Side-chain changes in a minibinder against Phage Tail Protein X

Target, Phage Tail Protein X: MRTVVSRDGDLVPQLLWLSLGRDDDEAEEALYMVNPGLALYGPVLPAGVEIKLPILPEPVPTRVMNIWD

Starting minibinder, 91 residues: SDEEEVLRLAEELKALVKRAEEEHPDKVEELIEKAERLARMKRNYLKLIEYFREHGRDEAEKWERILKDYAEEIMQFAREQIEEARRILAQ

Predicted starting complex, target first:
């Protein structure tokens, strides 16, 4: 399983995008499922957190424009 | 504010992508994927603003800087995709 180490101020959605090419809610949920306790830091991480990268299923298709507010 | 500009650019791109899809449906696949990314970035930005409002009291200057930097990234990305949408519409 691939892992990365956070830098001070890393944003979870940016980390997901840079590491996995995804930043959707499904990818975020998977990240928290494989990293118990990560959510306690909130969306902004301190330096030195070891983060396991999930293996993601294909994204949910066809409703992308419906996520516009 | 940065939040207002992010929302404005997202609405502008949404409108342009709808037009580009109607007028040039065979040329918009990549543009639609980029618009999907912008929509997710916008949603994540709004979630961060809400989280900061609820939990950010102790580190307000750090959070404001983080939000500003993320908003700038979103706006730059949005402007690039708006430009691409306009290029498609000019064809």

The site on the target combined a largely nonpolar patch (Leu11, Pro13, Pro43, Val44), an acidic stretch (Asp23 to Asp25) and a terminal loop bearing Ile67 and Trp68. The binder's first helix met that loop, its second spanned all three regions, and its third reached the nonpolar patch and the target's Asp8 and Gln14.

All structures and outcomes were computed rather than measured, with shifts in binding reflecting how a prediction model rated each variant's interface. Each trial changed binder residues in the running best and was compared with it.

1. The change p.Ile32Met replaced a second-helix residue that had no stable contact with the target. Predicted binding was essentially unchanged, and the starting design remained the running best. Methionine found no lasting partner either, which probably explained the tie.

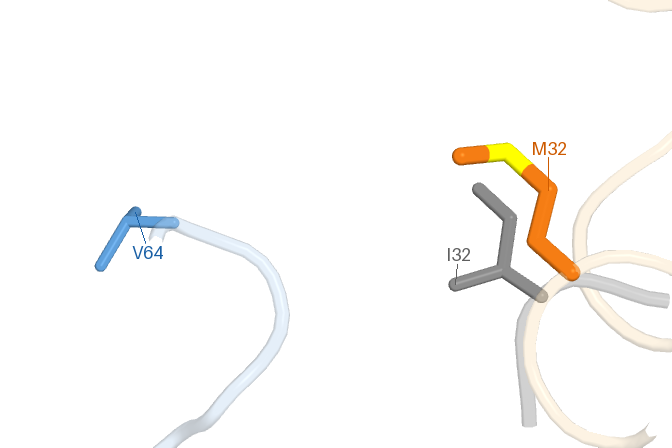
The change p.Ile32Met near target Val64, with the old side chain gray, the new one orange and target residues blue. Here and below, any dashes link polar atoms that lie close in one sampled model; the text goes by what most predictions agree on, which may be fewer bonds.

2. In the first helix, p.Lys14Arg altered a lysine that lay against target Trp68. The variant ranked about level and was not kept. Arginine made the same contact, suggesting that either long side chain could rest against the indole ring.

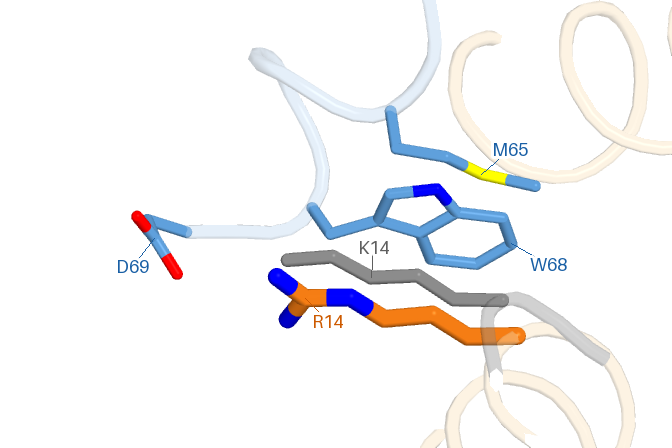
The change p.Lys14Arg with target Met65, Trp68 and Asp69.

3. The third-helix change p.Tyr70Leu removed a ring that touched target Leu11 and Gln14. It came out behind in the prediction and was dropped. The model could not place this binder with confidence; perhaps leucine lacked the reach and flat surface of tyrosine.

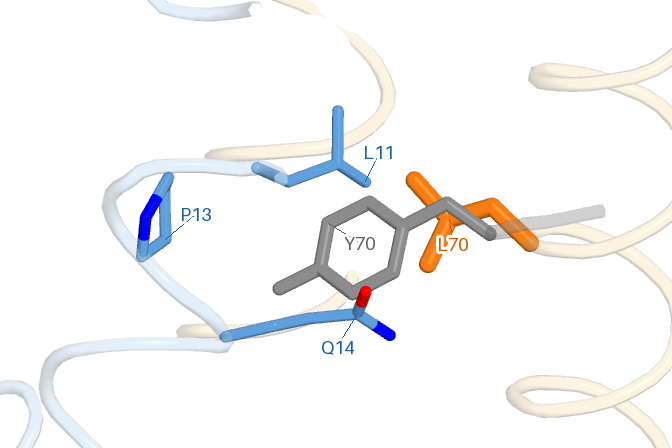
The change p.Tyr70Leu with target Leu11, Pro13 and Gln14.

4. Also in the third helix, p.Lys62Arg replaced the salt-bridge partner of target Asp8. The ranking hardly moved, so the running best stood. Arginine preserved the bridge, suggesting that either positive group served, although binder Lys47 lost its pairing with target Asp25.

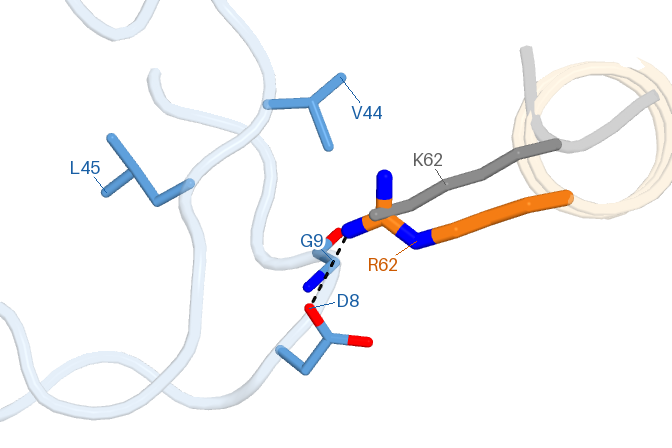
The change p.Lys62Arg with target Asp8, Gly9, Val44 and Leu45.

5. This trial combined p.Lys14Val, p.Arg37Met, p.Met41Arg and p.Trp63Val. On the target, the lysine had touched Trp68, the arginine Trp17, the methionine Asp23 (marginally), and the tryptophan Pro43 and Val44. Predicted binding was reduced, and the set was discarded. No reliable arrangement emerged. Shortening side chains on all three helices plausibly cost packing, but no single change could be blamed.

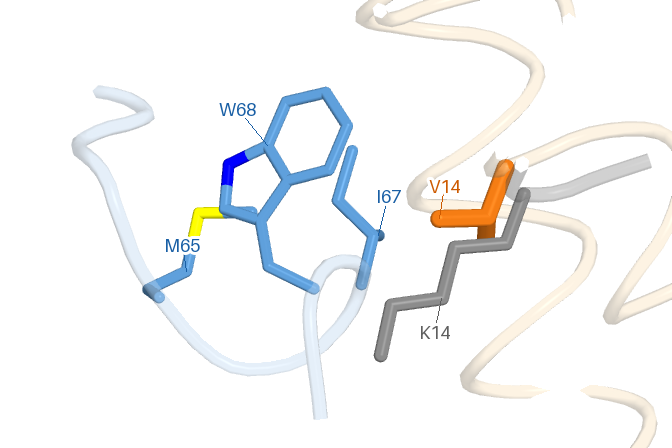
The change p.Lys14Val with target Met65, Ile67 and Trp68.

6. In the second helix, p.Arg43Lys altered a residue bridged to target Asp25, and p.Asn44Trp one that touched target Pro13. The pair ranked higher and became the running best. Lysine kept the bridge, while tryptophan spread across target Val12, Pro13 and Glu28; binder Lys47 lost its bridge to target Asp25. The indole's broader cover of a partly nonpolar surface seemed the likelier cause, though this trial did not separate the changes.

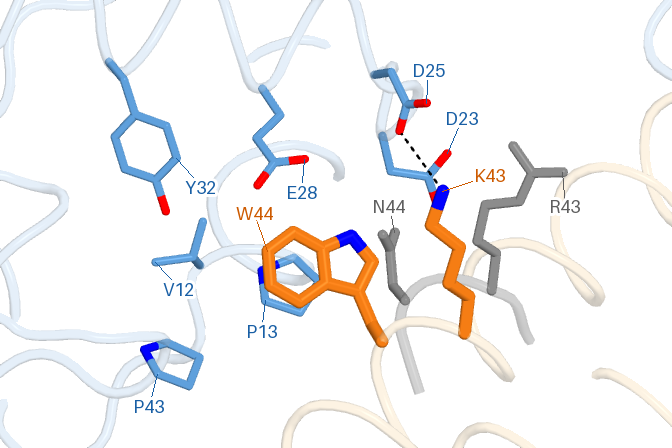
The changes p.Asn44Trp and p.Arg43Lys with target Val12, Pro13, Asp25 and Glu28.

7. Next came p.Asp26Glu, p.Glu29Asp, p.Tyr51Trp and p.Lys62Arg. Neither acidic residue had engaged the target consistently; the second-helix tyrosine had rested on target Gly42 and Pro43, and the lysine had paired with target Asp8. The variant came out ahead in the prediction, and all four changes were carried forward. The new tryptophan additionally reached target Tyr41, and arginine held the existing bridge. Among other adjustments, binder Trp44 gained a hydrogen bond to the backbone of target Asp23. A larger ring at position 51 may have helped, particularly as p.Lys62Arg alone had been neutral, but its effect was not isolated.

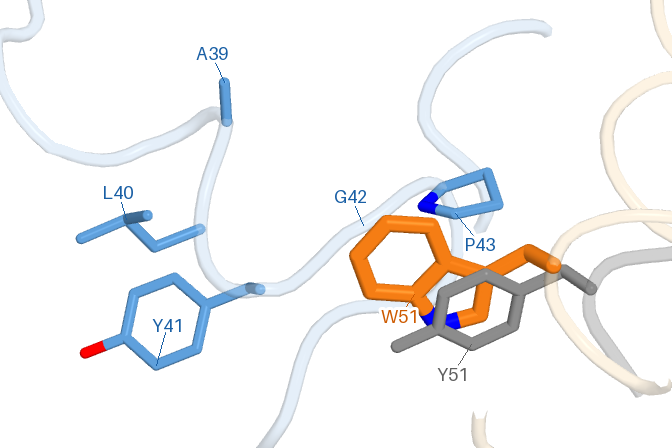
The change p.Tyr51Trp with target Tyr41, Gly42 and Pro43.

8. The second-helix changes p.Glu36Gln and p.Arg40Lys replaced a glutamate touching target Ile67 and an arginine that lay along target Asp23 and Asp24, forming a salt bridge with the former. Predicted binding improved, and both were adopted. Glutamine retained its contact, whereas lysine now bridged target Asp25 and Glu28. Binder Arg37 took over the pairing with target Asp23, while binder Lys43 lost its bridge and binder Trp44 its backbone hydrogen bond. The rearranged charges may have matched the acidic stretch better, though removing a negative charge at position 36 could also have contributed.

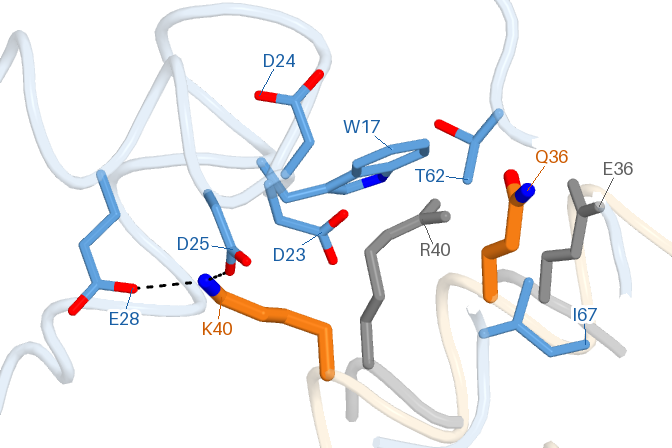
The changes p.Arg40Lys and p.Glu36Gln with target Asp23, Asp24, Asp25, Glu28 and Ile67.

9. With p.Trp44Phe, a smaller aromatic group replaced the indole covering target Val12, Pro13, Glu28 and Pro43. The variant ranked far lower and was set aside. Its placement on the target was uncertain. Since nothing else had been changed, aromatic character alone appeared insufficient, and the size or shape of tryptophan probably mattered.

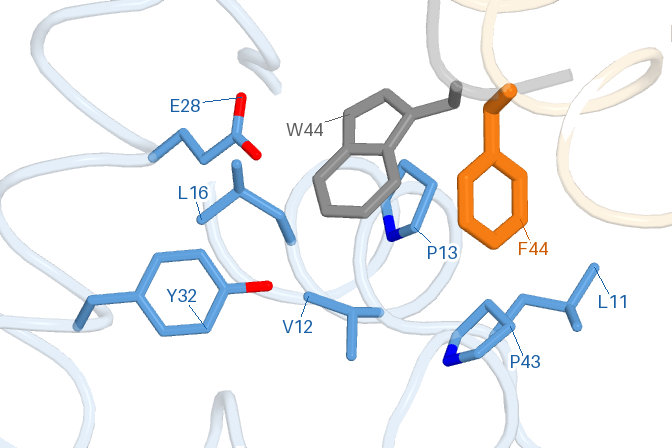
The change p.Trp44Phe with target Val12, Pro13, Glu28 and Pro43.

10. The changes p.Ala39Arg and p.Trp44Lys put positive charges where alanine had met target Trp68 and tryptophan had covered the surface around target Pro13. Predicted binding fell sharply, and neither was retained. The model gave no dependable complex. Arginine may have crowded the target's terminal loop, and lysine presumably could not replace a broad ring.

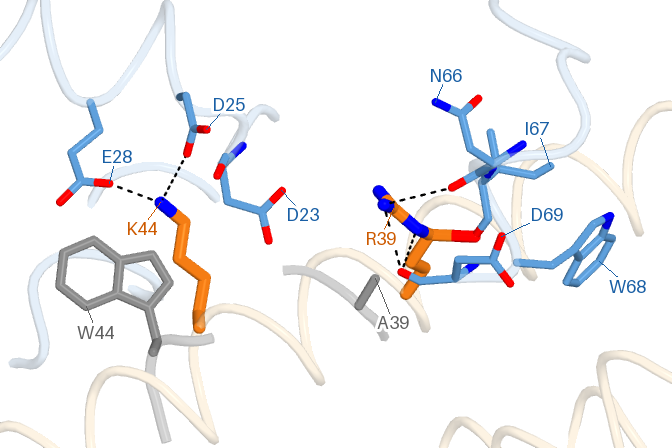
The changes p.Trp44Lys and p.Ala39Arg with target Asp25, Glu28, Ile67 and Trp68.

11. This trial joined p.Lys14Tyr, p.Gln36Thr, p.Arg37Leu and p.Trp44Leu. The old residues had contacted, respectively, the target's Trp68, its Ile67, its Trp17 and Asp23, and the surface around its Pro13. The combination came out far behind in the prediction and was rejected. No trustworthy contacts could be read. Loss of the indole might have sufficed, with removal of the arginine's salt bridge a possible further cost.

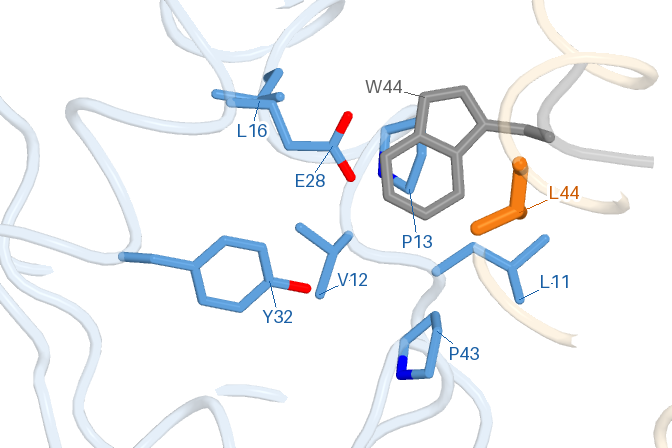
The change p.Trp44Leu with target Val12, Pro13, Glu28 and Pro43.

12. The single change p.Lys47Arg altered a second-helix lysine that by then paired with target Glu28. It ranked higher, giving a new running best. Arginine kept that bridge, while binder Lys40 gained hydrogen bonds to the backbone of target Asp23 and Asp24. Binder Gln36 also reached target Thr62, and binder Leu48 left target Leu11. The longer side chain may have let the helix settle more favorably along the acidic stretch.

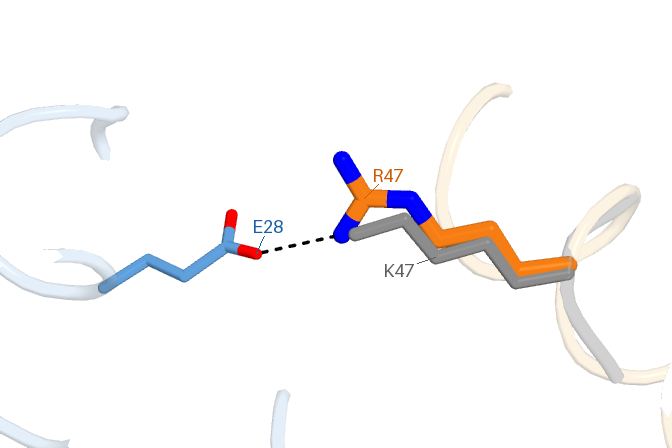
The change p.Lys47Arg with target Glu28.

13. In the first helix, p.Glu21Ile replaced a residue that grazed target Arg63 and Met65, while in the second, p.Trp44Gly removed the side chain lying over target Val12 and Pro13. Predicted binding was greatly reduced, and the running best stayed. The binder's position was unresolved. Glycine offers no side-chain packing and tends to loosen helices, making it the more plausible cause.

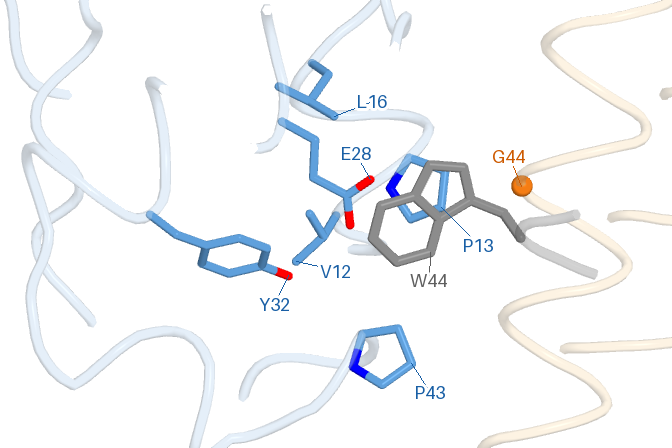
The change p.Trp44Gly with target Val12, Pro13, Glu28 and Pro43.

14. Three reversions, p.Gln36Glu, p.Lys40Arg and p.Trp51Tyr, accompanied p.Ala60Pro. The glutamine had touched target Thr62 and Ile67, the lysine the acidic stretch and target Glu28, and the tryptophan target Tyr41 to Pro43; the alanine had no regular partner. The variant ranked lower and was not pursued. Glutamate made only glancing contact, arginine bridged target Asp23 instead of Asp25 and Glu28, and tyrosine no longer reached target Tyr41. These shifts could account for the decline, as could proline disturbing the third helix.

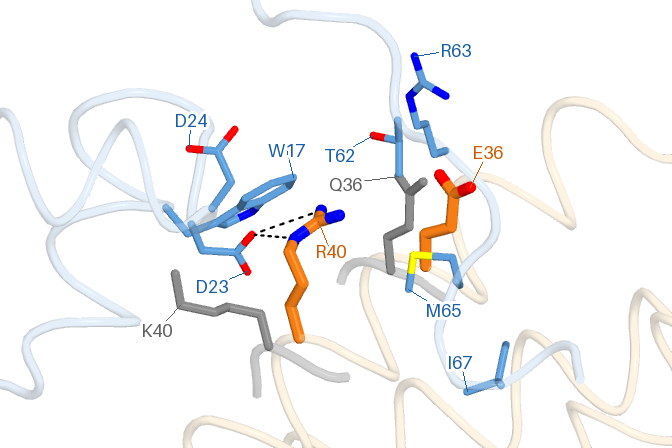
The changes p.Lys40Arg and p.Gln36Glu with target Asp23, Asp24, Thr62 and Ile67.

15. The pair p.Glu21Leu and p.Trp44His changed the residues that had brushed target Arg63 and Met65 and covered the surface around target Pro13. It fell far behind in the prediction and was discarded. Leucine found no stable partner, histidine retained only target Pro13, and binder Lys40 lost its backbone hydrogen bonds. The smaller, more polar ring probably covered too little of the site.

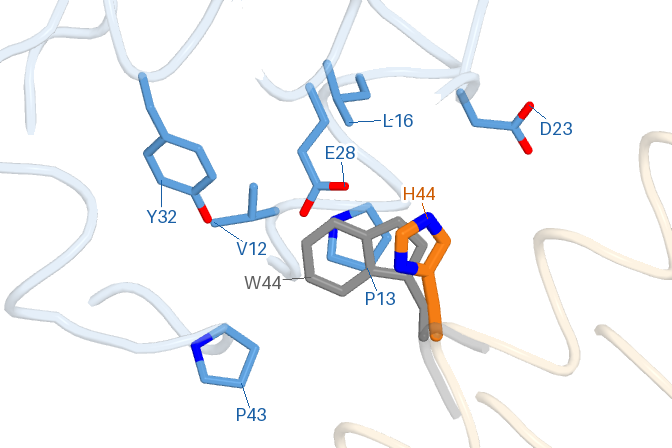
The change p.Trp44His with target Val12, Pro13, Glu28 and Pro43.

16. This trial made p.Gln36Ala, p.Lys40Arg, p.Glu59Asp and p.Tyr70Leu. The glutamine had met target Thr62 and Ile67, the lysine the acidic stretch, and the tyrosine target Leu11 and Pro13; the glutamate, in a loop, had no persistent contact. The variant ranked much lower, so none was kept. Alanine held only target Ile67, arginine again bridged target Asp23, and neither aspartate nor leucine engaged steadily. Binder Trp44 also shifted from target Val12 and Pro43 toward Leu16. Losing the tyrosine, unfavorable on its own earlier, probably contributed.

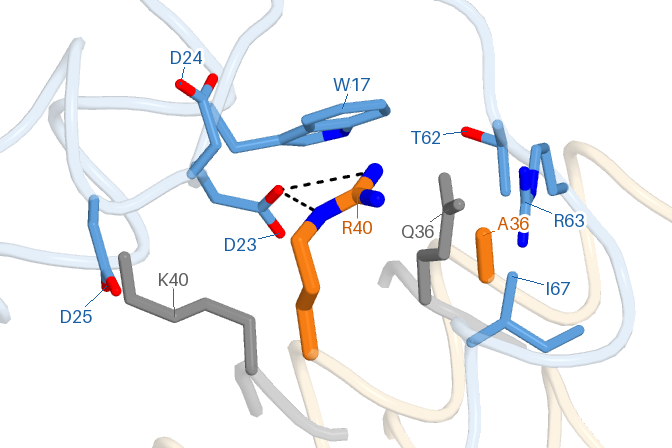
The changes p.Lys40Arg and p.Gln36Ala with target Asp23, Asp24, Asp25, Thr62 and Ile67.

17. The changes p.Arg37Ile and p.Glu73His replaced an arginine that leaned on target Trp17 and bridged target Asp23, and a third-helix glutamate hydrogen-bonded to target Gln14. Predicted binding dropped steeply, leaving the running best in place. The model settled on no convincing orientation. Isoleucine cannot form a salt bridge and histidine may not have reproduced the hydrogen bond, but their shares remained unknown.

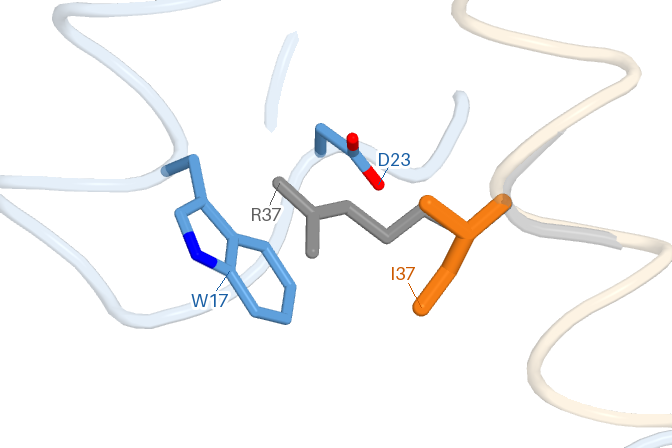
The change p.Arg37Ile, superimposed on the earlier design's pose, with target Trp17 and Asp23.

18. Here p.Glu21His, p.Lys40Arg, p.Trp44Glu and p.Trp51Tyr were combined. In order, the old residues had skimmed target Arg63 and Met65, engaged the acidic stretch, covered the surface around target Pro13, and lain along target Tyr41 to Pro43. The set ranked far lower and was dropped. Its geometry was too uncertain to interpret. Glutamate at position 44 would sacrifice the indole's packing and might repel target Glu28, although the other changes could have added to the loss.

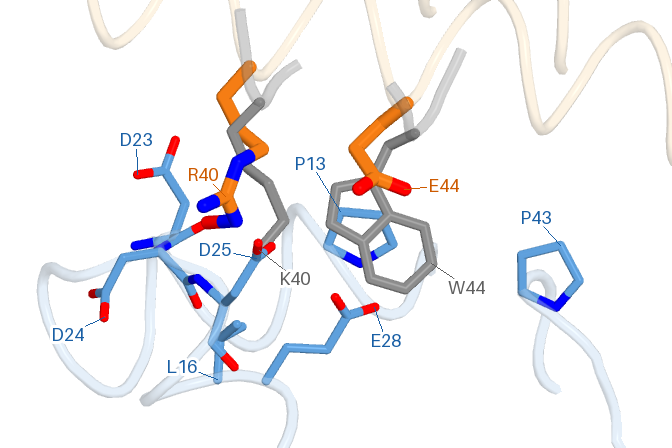
The changes p.Lys40Arg and p.Trp44Glu with target Pro13, Asp23, Asp25 and Glu28.

19. In the third helix, p.Tyr70Leu and p.Glu73Thr replaced the ring against target Leu11 and Pro13 and the hydrogen-bond partner of target Gln14. Predicted binding was much reduced, and the pair was not adopted. No well-defined complex resulted. The two shorter side chains may have left this part of the helix unable to reach the target.

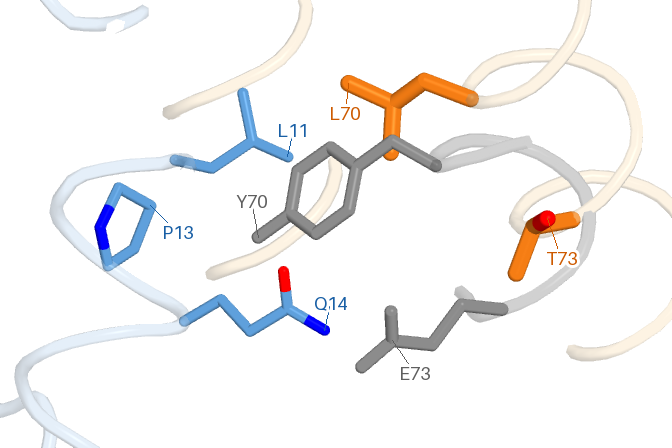
The changes p.Tyr70Leu and p.Glu73Thr with target Leu11, Pro13 and Gln14.

The overall best was the design from trial 12, which ranked far above the start and had a confidently predicted interface. It carried p.Asp26Glu, p.Glu29Asp, p.Glu36Gln, p.Arg40Lys, p.Arg43Lys, p.Asn44Trp, p.Lys47Arg, p.Tyr51Trp and p.Lys62Arg.

Final sequence: SDEEEVLRLAEELKALVKRAEEEHPEKVDELIEKAQRLAKMKKWYLRLIEWFREHGRDEAERWERILKDYAEEIMQFAREQIEEARRILAQ

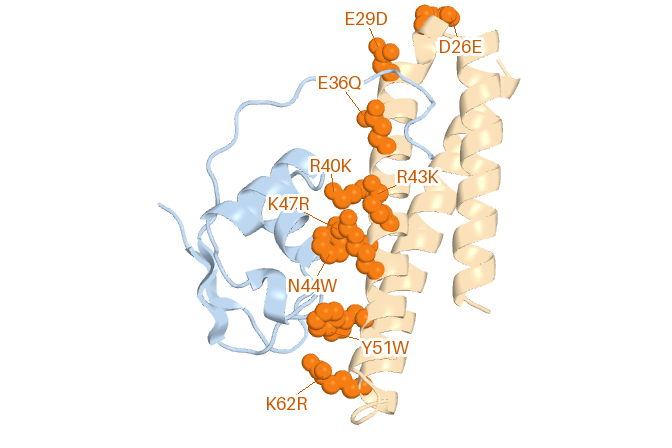
The whole final complex, with the target pale blue, the binder pale orange and side chains that differ from the start as orange spheres.

The predictions most clearly favored tryptophan at binder position 44, spanning target Val12, Pro13, Glu28 and Pro43. Beside it, they favored positive side chains facing the target's acids: arginine at 47 for Glu28, lysine at 40 for Asp25 and Glu28, and arginine at 37 for Asp23. Of these three, only position 47 was tested alone. Tyrosine at 70 was preferred to leucine against target Leu11 and Pro13. Support for tryptophan at 51 along target Tyr41 to Pro43, glutamine at 36 against target Ile67, and glutamate at 73 opposite target Gln14 came only from combined changes. Lysine and arginine appeared interchangeable at 14 and 62.

The predictions argued against replacing the tryptophan at 44 with anything smaller, even phenylalanine, and against combinations that restored arginine at 40, removed the charge at 37 or shortened the third helix's contacting side chains.